The target is a bacterial phospholipase D.

Target sequence: MTDEVLISPRATARLVVTMPPAPSRLADALAADIASDYVTLTPTTDAFRHLALLARQRFTVMIPYMDRIGADWATELFETTQAIERILVIRDASQISGCGEAGRRLERATTRIIDYGGAGLTQEAFHAKIVLADGVAAYVGSANLLRRSKLANLECGILVEGPAVHAVKILIDAVVNMAAGARAVPDI

Starting minibinder: MAKWYKQFKKIVKKMSKAKSASDFVDGQEELYDLFYFNRGDKKAKKLQYAVDKAINELAEDASLEEILKAVKKIKKLGEEIYENS

Here is the predicted structure of the unmutated complex.
Amino acid sequence: MTDEVLISPRATARLVVTMPPAPSRLADALAADIASDYVTLTPTTDAFRHLALLARQRFTVMIPYMDRIGADWATELFETTQAIERILVIRDASQISGCGEAGRRLERATTRIIDYGGAGLTQEAFHAKIVLADGVAAYVGSANLLRRSKLANLECGILVEGPAVHAVKILIDAVVNMAAGARAVPDI
Amino acid sequence: MAKWYKQFKKIVKKMSKAKSASDFVDGQEELYDLFYFNRGDKKAKKLQYAVDKAINELAEDASLEEILKAVKKIKKLGEEIYENS
């Protein structure tokens, strides 16, 4: 898909949230304030699925924390997307091993898993949470691949579409290319 | 006692006081960071695998009681792998 999309060539930014489960004083307060149609809160799960469905060449999930619930959630996204490349960037790939069969399903659903801790930056860490569809749309926010970020706590992010995504793609490409580099830095 | 293990005990003590699933996940994230920055230590890595297994056995709808039981198990894993080895 080129930058010239027939339905929405303009740059957009929308708030993405995971709402606390009912009963929730925050959810009740927001419902009272957004009784009109002009304020729409996009659920985190809907934003991630939208990105998975939108991607045609590369769907990338870069998130540092994962548990079994998050592994199942990520697998669902990678199985939903038609993108040729399905890339997971995680800070410590041993978290995938720790998920047992859910981790094995995730491995089968991806074309590449990048272990940031093994990519020659042994003293560096990332805390970014980014989901990128090609170069056309991205999520940047607080949600992890954890039970809390899917179901249990307030999370916030922005779903960005259009040319502004280019900077996000540059960052993701740098991470992917670094992992493909010729030599790893020692783990001391 | 290694510095990372002292920190492990502090995190687990805080988790044992969790009043919600959200409080538990805060501790879970602290443990992930702890194990990542100490992944070169053989005992820390072994403990990470055991702790991750215990966390990942929790059901999606686990009650606070079930969560606190998992925290007690995590404390015992630290004792078994670090203190009693």
């Amino acid at each position: 898909m080129t930058d010239e999309v027939l339905i929405s060539p303009r740059a957009t930014a929308r708030l993405v949230v995971t709402m606390p489960p009912a009963p929730s004083r925050l959810a009740d307060a927001l419902a009272a304030d957004i009784a009109s149609d002009y304020v729409t809160l996009t659920p985190t799960t809907d934003a991630f699925r939208h990105l998975a469905l939108l991607a045609r060449q590369r769907f990338t999930v870069m998130i540092p924390y994962m548990d079994r619930i998050g592994a199942d959630w990520a697998t669902e996204l990678f199985e939903t997307t038609q993108a040729i490349e399905r890339i997971l960037v995680i800070r410590d790939a041993s978290q995938i091993s720790g998920c047992g069969e859910a981790g094995r399903r995730l491995e089968r659903a991806t074309t590449r898993i990048i272990d940031y801790g093994g990519a020659g930056l042994t003293q560096e860490a990332f805390h970014a949470k980014i989901v990128l569809a090609d170069g056309v749309a991205a999520y940047v926010g607080s949600a992890n691949l954890l039970r809390r970020s899917k179901l249990a706590n307030l999370e916030c992010g922005i779903l960005v579409e259009g040319p502004a995504v280019h900077a996000v793609k540059i960052l993701i490409d740098a991470v992917v290319n670094m992992a493909a580099g010729a030599r790893a830095v020692p783990d001391i | 006692m290694a510095k990372w293990y002292k920190q492990f005990k502090k995190i687990v003590k805080k988790m044992s006081k969790a009043k919600s699933a959200s409080d538990f996940v805060d501790g879970q994230e602290e443990l992930y960071d702890l194990f990542y920055f100490n992944r070169g230590d053989k005992k820390a890595k072994k403990l990470q695998y055991a702790v991750d297994k215990a966390i990942n056995e929790l059901a999606e709808d686990a009650s606070l009681e079930e969560i606190l039981k998992a925290v007690k198990k995590i404390k015992k894993l630290g004792e078994e792998i670090y203190e009693n080895s």

All structures and changes in binding described here are computed predictions, and none has been checked by measurement.

## Variant 1: positions 22 and 45

The substitutions p.Ser22Ala and p.Lys45Arg are together predicted to be harmless, and the starting design remains the current lead. In binder helix 2, Ala22 lacks the hydroxyl that bonded to target Asn153. In helix 3, Arg45 keeps lysine's salt bridge to target Asp92 and hydrogen bond to Ser94, although binder Gln48 loses its bond to that aspartate.

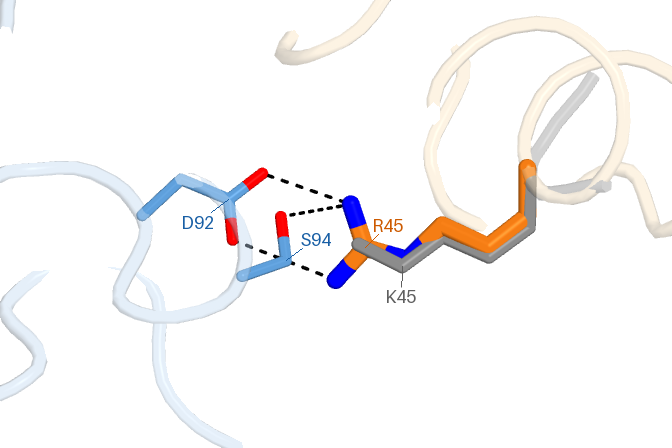
p.Lys45Arg beside target Asp92 and Ser94, with the old side chain gray, the new one orange and target residues blue. Each close-up shows one of several predicted models, with close polar atoms joined by dashes; only those that persist from model to model count as bonds in the text.

## Variant 2: position 45

Alone, p.Lys45Arg ranks about level with the current lead and is not kept. The salt bridge to target Asp92 survives, while hydrogen bonds from binder 45 to target Ser94 and from binder Gln48 to target Asp92 disappear. Either positive side chain seems to suit this spot.

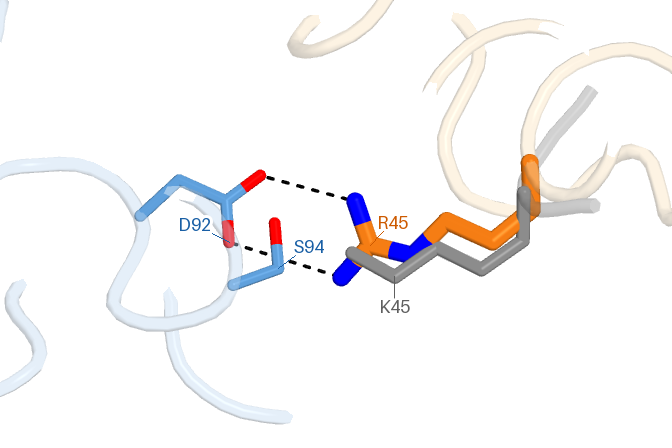
p.Lys45Arg with target Asp92 and Ser94.

## Variant 3: position 25

The substitution p.Val25Phe is predicted to strengthen binding and gives a new current lead. On helix 2, valine packs against target Arg148 only, whereas phenylalanine also reaches Arg147. A broad ring can lie along arginine side chains, which may explain the gain. Binder Ser22 also switches its hydrogen bond from target Asn153 to Arg148, and binder Tyr32 gains contact with target Leu146.

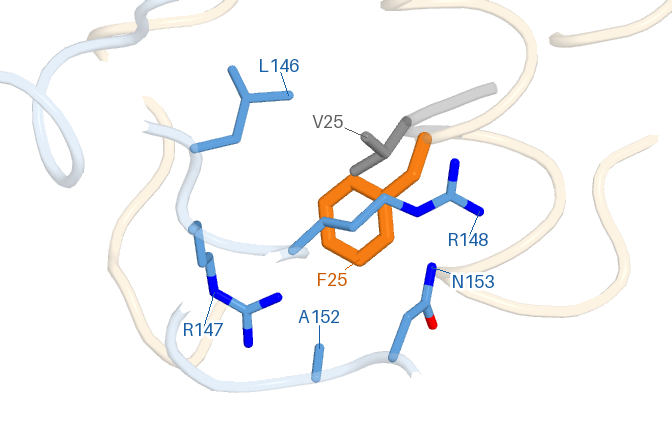
p.Val25Phe with target Leu146, Arg147, Arg148 and Asn153.

## Variant 4: positions 25 and 36

With p.Phe25Leu and p.Tyr36Trp, the design ranks far worse. In the current lead, binder Phe25 covers target Arg147 and Arg148, while binder Tyr36, further along helix 2, rests on target Arg91, Gly117 and Ala125 and bonds to the Glu124 backbone. The variant cannot be placed reliably, so its contacts cannot separate the two effects.

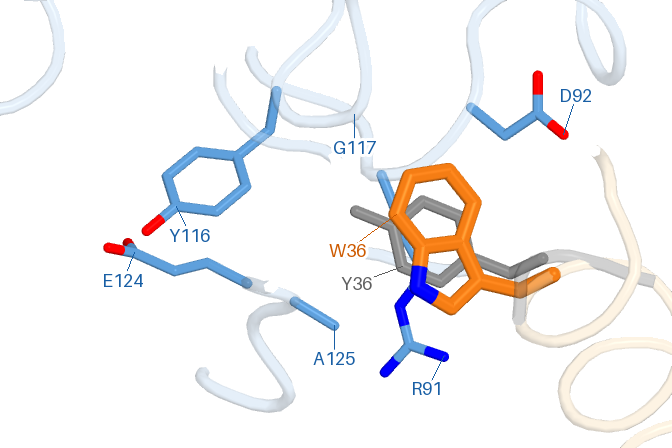
p.Tyr36Trp with target Arg91, Gly117, Glu124 and Ala125.

## Variant 5: position 36

By itself, p.Tyr36Trp is predicted to be very harmful. Tryptophan retains tyrosine's packing partners and adds target Asp92, but loses the hydrogen bond to the target's Glu124 backbone. Binder Phe37 also loses contact with target Ala125. This site apparently favors tyrosine's size and hydroxyl over a larger ring.

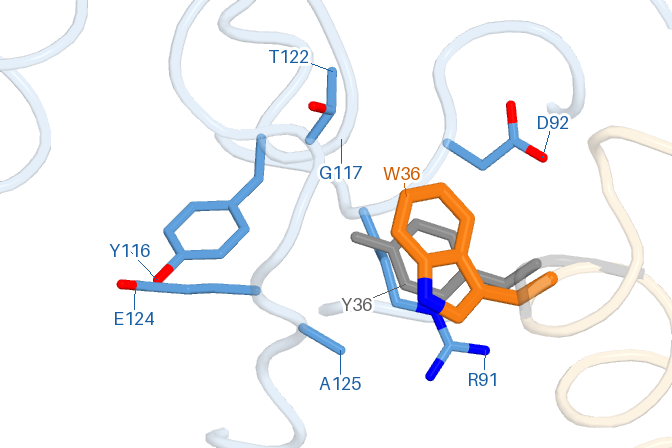
p.Tyr36Trp with target Arg91, Asp92, Gly117, Glu124 and Ala125.

## Variant 6: positions 29 and 49

For p.Glu29Met with p.Tyr49Lys, the predicted effect is strongly negative. Met29 on helix 2 still packs against target Tyr65 and Leu146 but cannot make glutamate's salt bridge to Arg148. On helix 3, tyrosine's contacts with target Ser97 and Gly98 go, and Lys49 finds no lasting partner. Either loss could contribute.

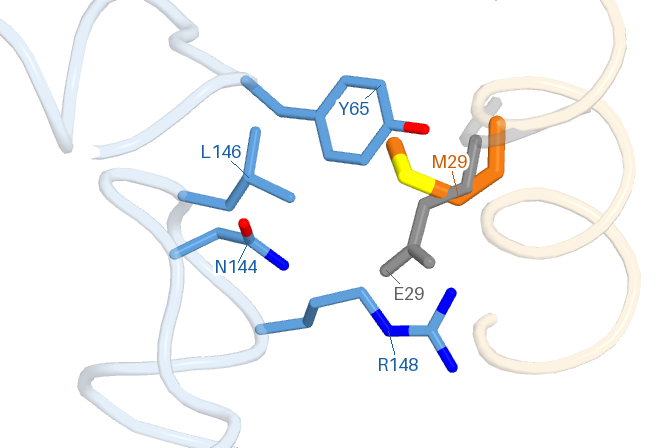
p.Glu29Met with target Tyr65, Leu146 and Arg148.

## Variant 7: position 26

The substitution p.Asp26Glu ranks much worse. Aspartate on helix 2 forms a salt bridge with target Arg148, which glutamate only grazes, and binder Ser22 loses its bond to the same arginine. The charge is unchanged, so the extra methylene probably misplaces the carboxylate.

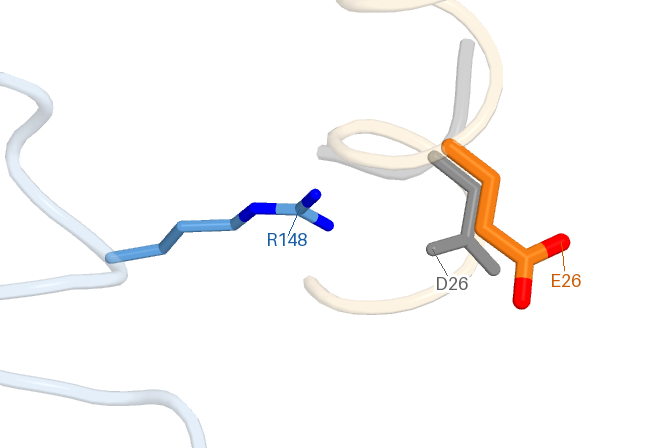
p.Asp26Glu with target Arg148.

## Variant 8: position 29

On its own, p.Glu29Met is predicted to weaken binding. Packing on target Tyr65 and Leu146 persists without the Arg148 salt bridge, and binder Ser22 and Phe25 lose contacts with target Arg148 and Arg147, respectively. The lost charge pairing plausibly costs something here. The drop is smaller than in variant 6, suggesting that Lys49 adds a penalty there.

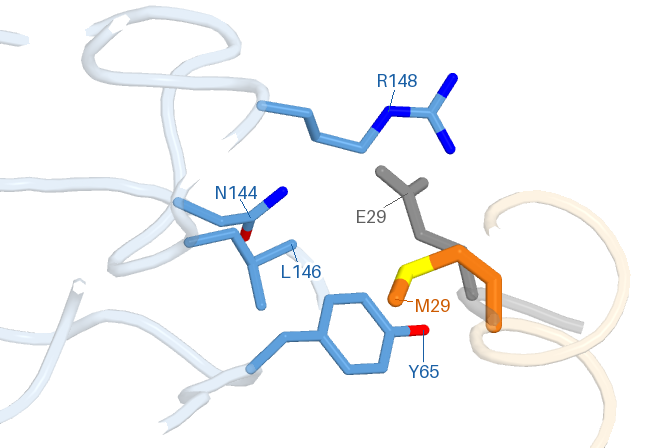
p.Glu29Met with target Tyr65, Leu146 and Arg148.

## Variant 9: position 39

With p.Arg39Tyr, the design is far less likely to bind, by the model. Arg39, in the binder loop after helix 2, donates a hydrogen bond to the target's Gly117 backbone. A rigid ring may be unable to match arginine's flexible reach, but no dependable complex emerges to show this.

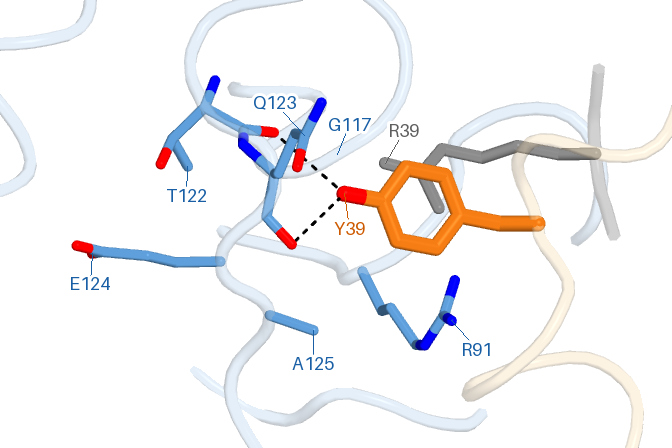
p.Arg39Tyr with target Arg91, Gly117 and Glu124.

## Variant 10: positions 25 and 56

Combining p.Phe25His and p.Asn56Arg is predicted to weaken binding greatly. Histidine puts a smaller, polar ring where phenylalanine meets target Arg147 and Arg148. Binder Asn56, on helix 3, bonds to the backbones of target Arg68 and Gly98 and packs on Cys99, a close fit that a long arginine might spoil. The binding mode is uncertain, and neither substitution can be singled out.

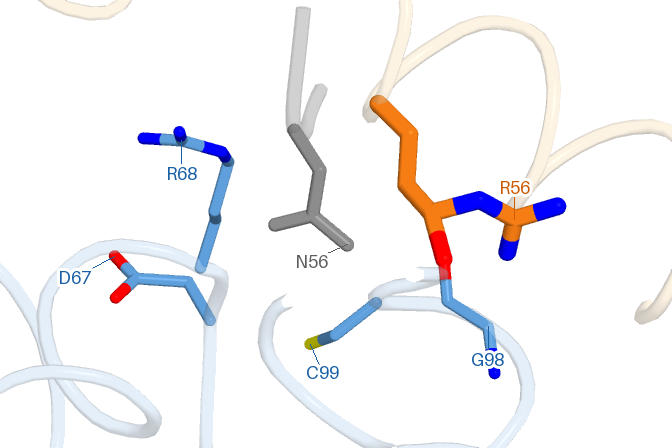
p.Asn56Arg with target Asp67, Arg68, Gly98 and Cys99.

## Variant 11: positions 29 and 33

The pair p.Glu29Gln and p.Asp33Leu ranks far worse and yields no reliable placement. It removes the helix 2 charges that pair with target Arg148 and Arg91, respectively. Leucine also cannot reproduce aspartate's hydrogen bond to target Tyr65. Neutralizing both acids opposite these arginines is a plausible cause, though their shares are unknown.

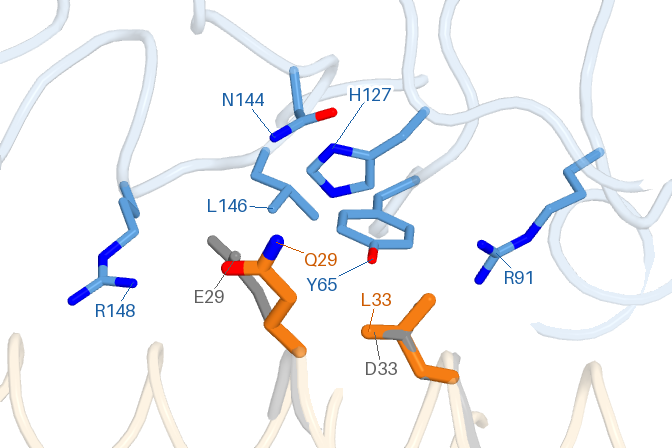
p.Glu29Gln and p.Asp33Leu, laid onto the earlier design's pose, with target Tyr65, Arg91 and Arg148.

## Variant 12: positions 25 and 28

Together, p.Phe25Val and p.Gln28Met have a large negative predicted effect. Returning to valine removes the ring favored in variant 3, while Gln28 on helix 2 only brushes target Asp67 and Leu146 in the current lead. Valine is tolerated in the starting design, so Met28 may contribute, but there is no trustworthy complex to settle it.

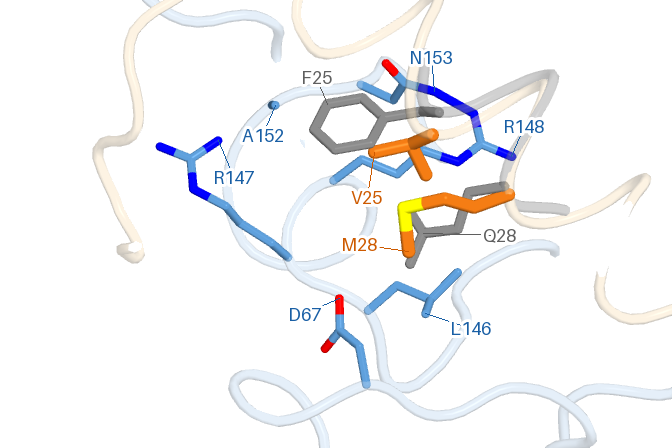
p.Phe25Val and p.Gln28Met with target Asp67, Leu146, Arg147 and Arg148.

## Variant 13: positions 29 and 52

The combination of p.Glu29Met and p.Asp52Leu is predicted to be helpful and becomes the current lead. Met29 again keeps its packing and gives up the salt bridge to target Arg148. On helix 3, Asp52 hardly reaches target Gln95 and Gly98, whereas Leu52 packs on Gln95, as binder Tyr32 now does too. Since Met29 alone ranks worse, the gain points to Leu52, perhaps because nonpolar contact replaces an unpaired charge. Leu52 is not tested without Met29.

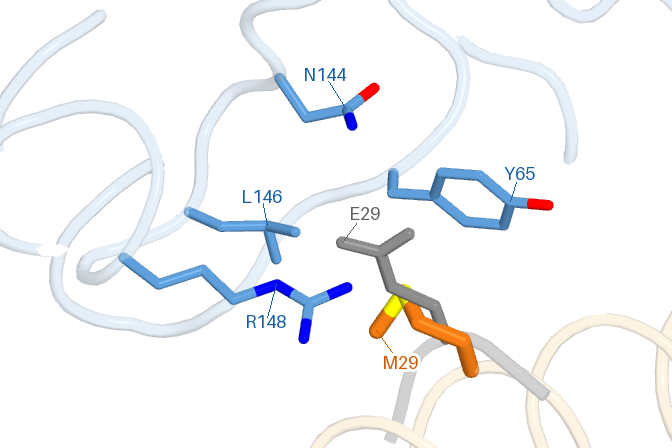
p.Glu29Met with target Tyr65, Leu146 and Arg148.

## Variant 14: positions 36 and 48

With p.Tyr36Arg and p.Gln48His, the design ranks much worse and has no convincing bound arrangement. Arginine replaces the ring that packs on target Arg91 and bonds to the Glu124 backbone, possibly bringing like charges together. Histidine may disturb the helix 3 hydrogen bond from Gln48 to target Asp92. The two effects are not separated.

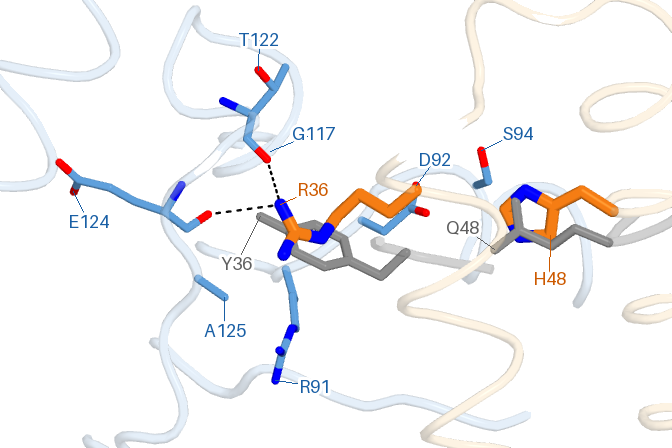
p.Tyr36Arg and p.Gln48His with target Arg91, Asp92, Ser94 and Glu124.

## Variant 15: positions 25 and 52

Introducing p.Phe25Val and p.Leu52Arg makes binding far less likely, by the model. The ring against target Arg148 is removed, and a long, charged side chain replaces the leucine against target Gln95. Losing both nonpolar contacts could account for this, although the variant's position on the target is unresolved.

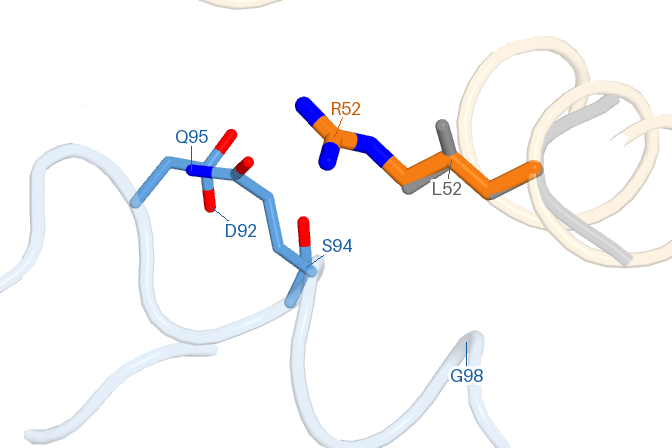
p.Leu52Arg with target Asp92, Ser94, Gln95 and Gly98.

## Variant 16: positions 45 and 49

The substitutions p.Lys45Arg and p.Tyr49Leu rank better, and both are carried forward. Arg45 preserves lysine's links to target Asp92 and Ser94, and Leu49 packs on target Ser97 as tyrosine does. Binder Leu52 and Lys53 gain contact with target Gly98, suggesting that the smaller leucine lets helix 3 settle closer. Arg45 makes little difference in the starting design, so Leu49 is the likelier contributor, though it is not isolated.

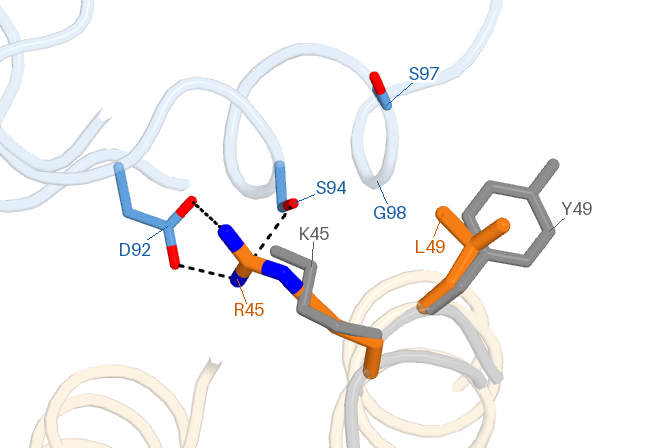
p.Lys45Arg and p.Tyr49Leu with target Asp92, Ser94, Ser97 and Gly98.

## What the predictions favor

Variant 16 is the best design overall and ranks far better than the start, with a confidently predicted interface. It carries p.Val25Phe, p.Glu29Met, p.Lys45Arg, p.Tyr49Leu and p.Asp52Leu.

Final sequence: MAKWYKQFKKIVKKMSKAKSASDFFDGQMELYDLFYFNRGDKKARKLQLAVLKAINELAEDASLEEILKAVKKIKKLGEEIYENS

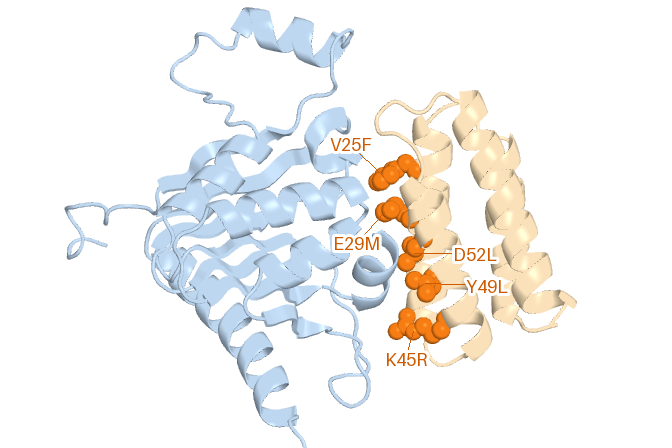
The final complex, with the target pale blue, the binder pale orange and side chains that differ from the start as orange spheres.

Along binder helix 2, the predictions favor phenylalanine at 25 against target Arg148, and tyrosine at 36 to pack on target Arg91 and bond to the Glu124 backbone. Binder Tyr32 packs on target Tyr65, and binder Asp33 pairs with target Arg91. Position 29 needs to cover target Leu146, with methionine favored only alongside Leu52. In the following loop, binder Arg39 reaches the target's Gly117 backbone.

Along helix 3, the predictions favor a positive residue at 45 for target Asp92, and leucines at 49 and 52 against the target's Ser97 and Gly98 surface. Binder Asn56 bonds to the backbones of target Arg68 and Gly98.

The clearest binder substitutions to avoid are tryptophan at 36, glutamate at 26 and tyrosine at 39. Replacing Phe25, Asp33, Gln48 or Asn56, or placing a positive charge at 36, 49 or 52, also looks risky, although that evidence comes from paired substitutions.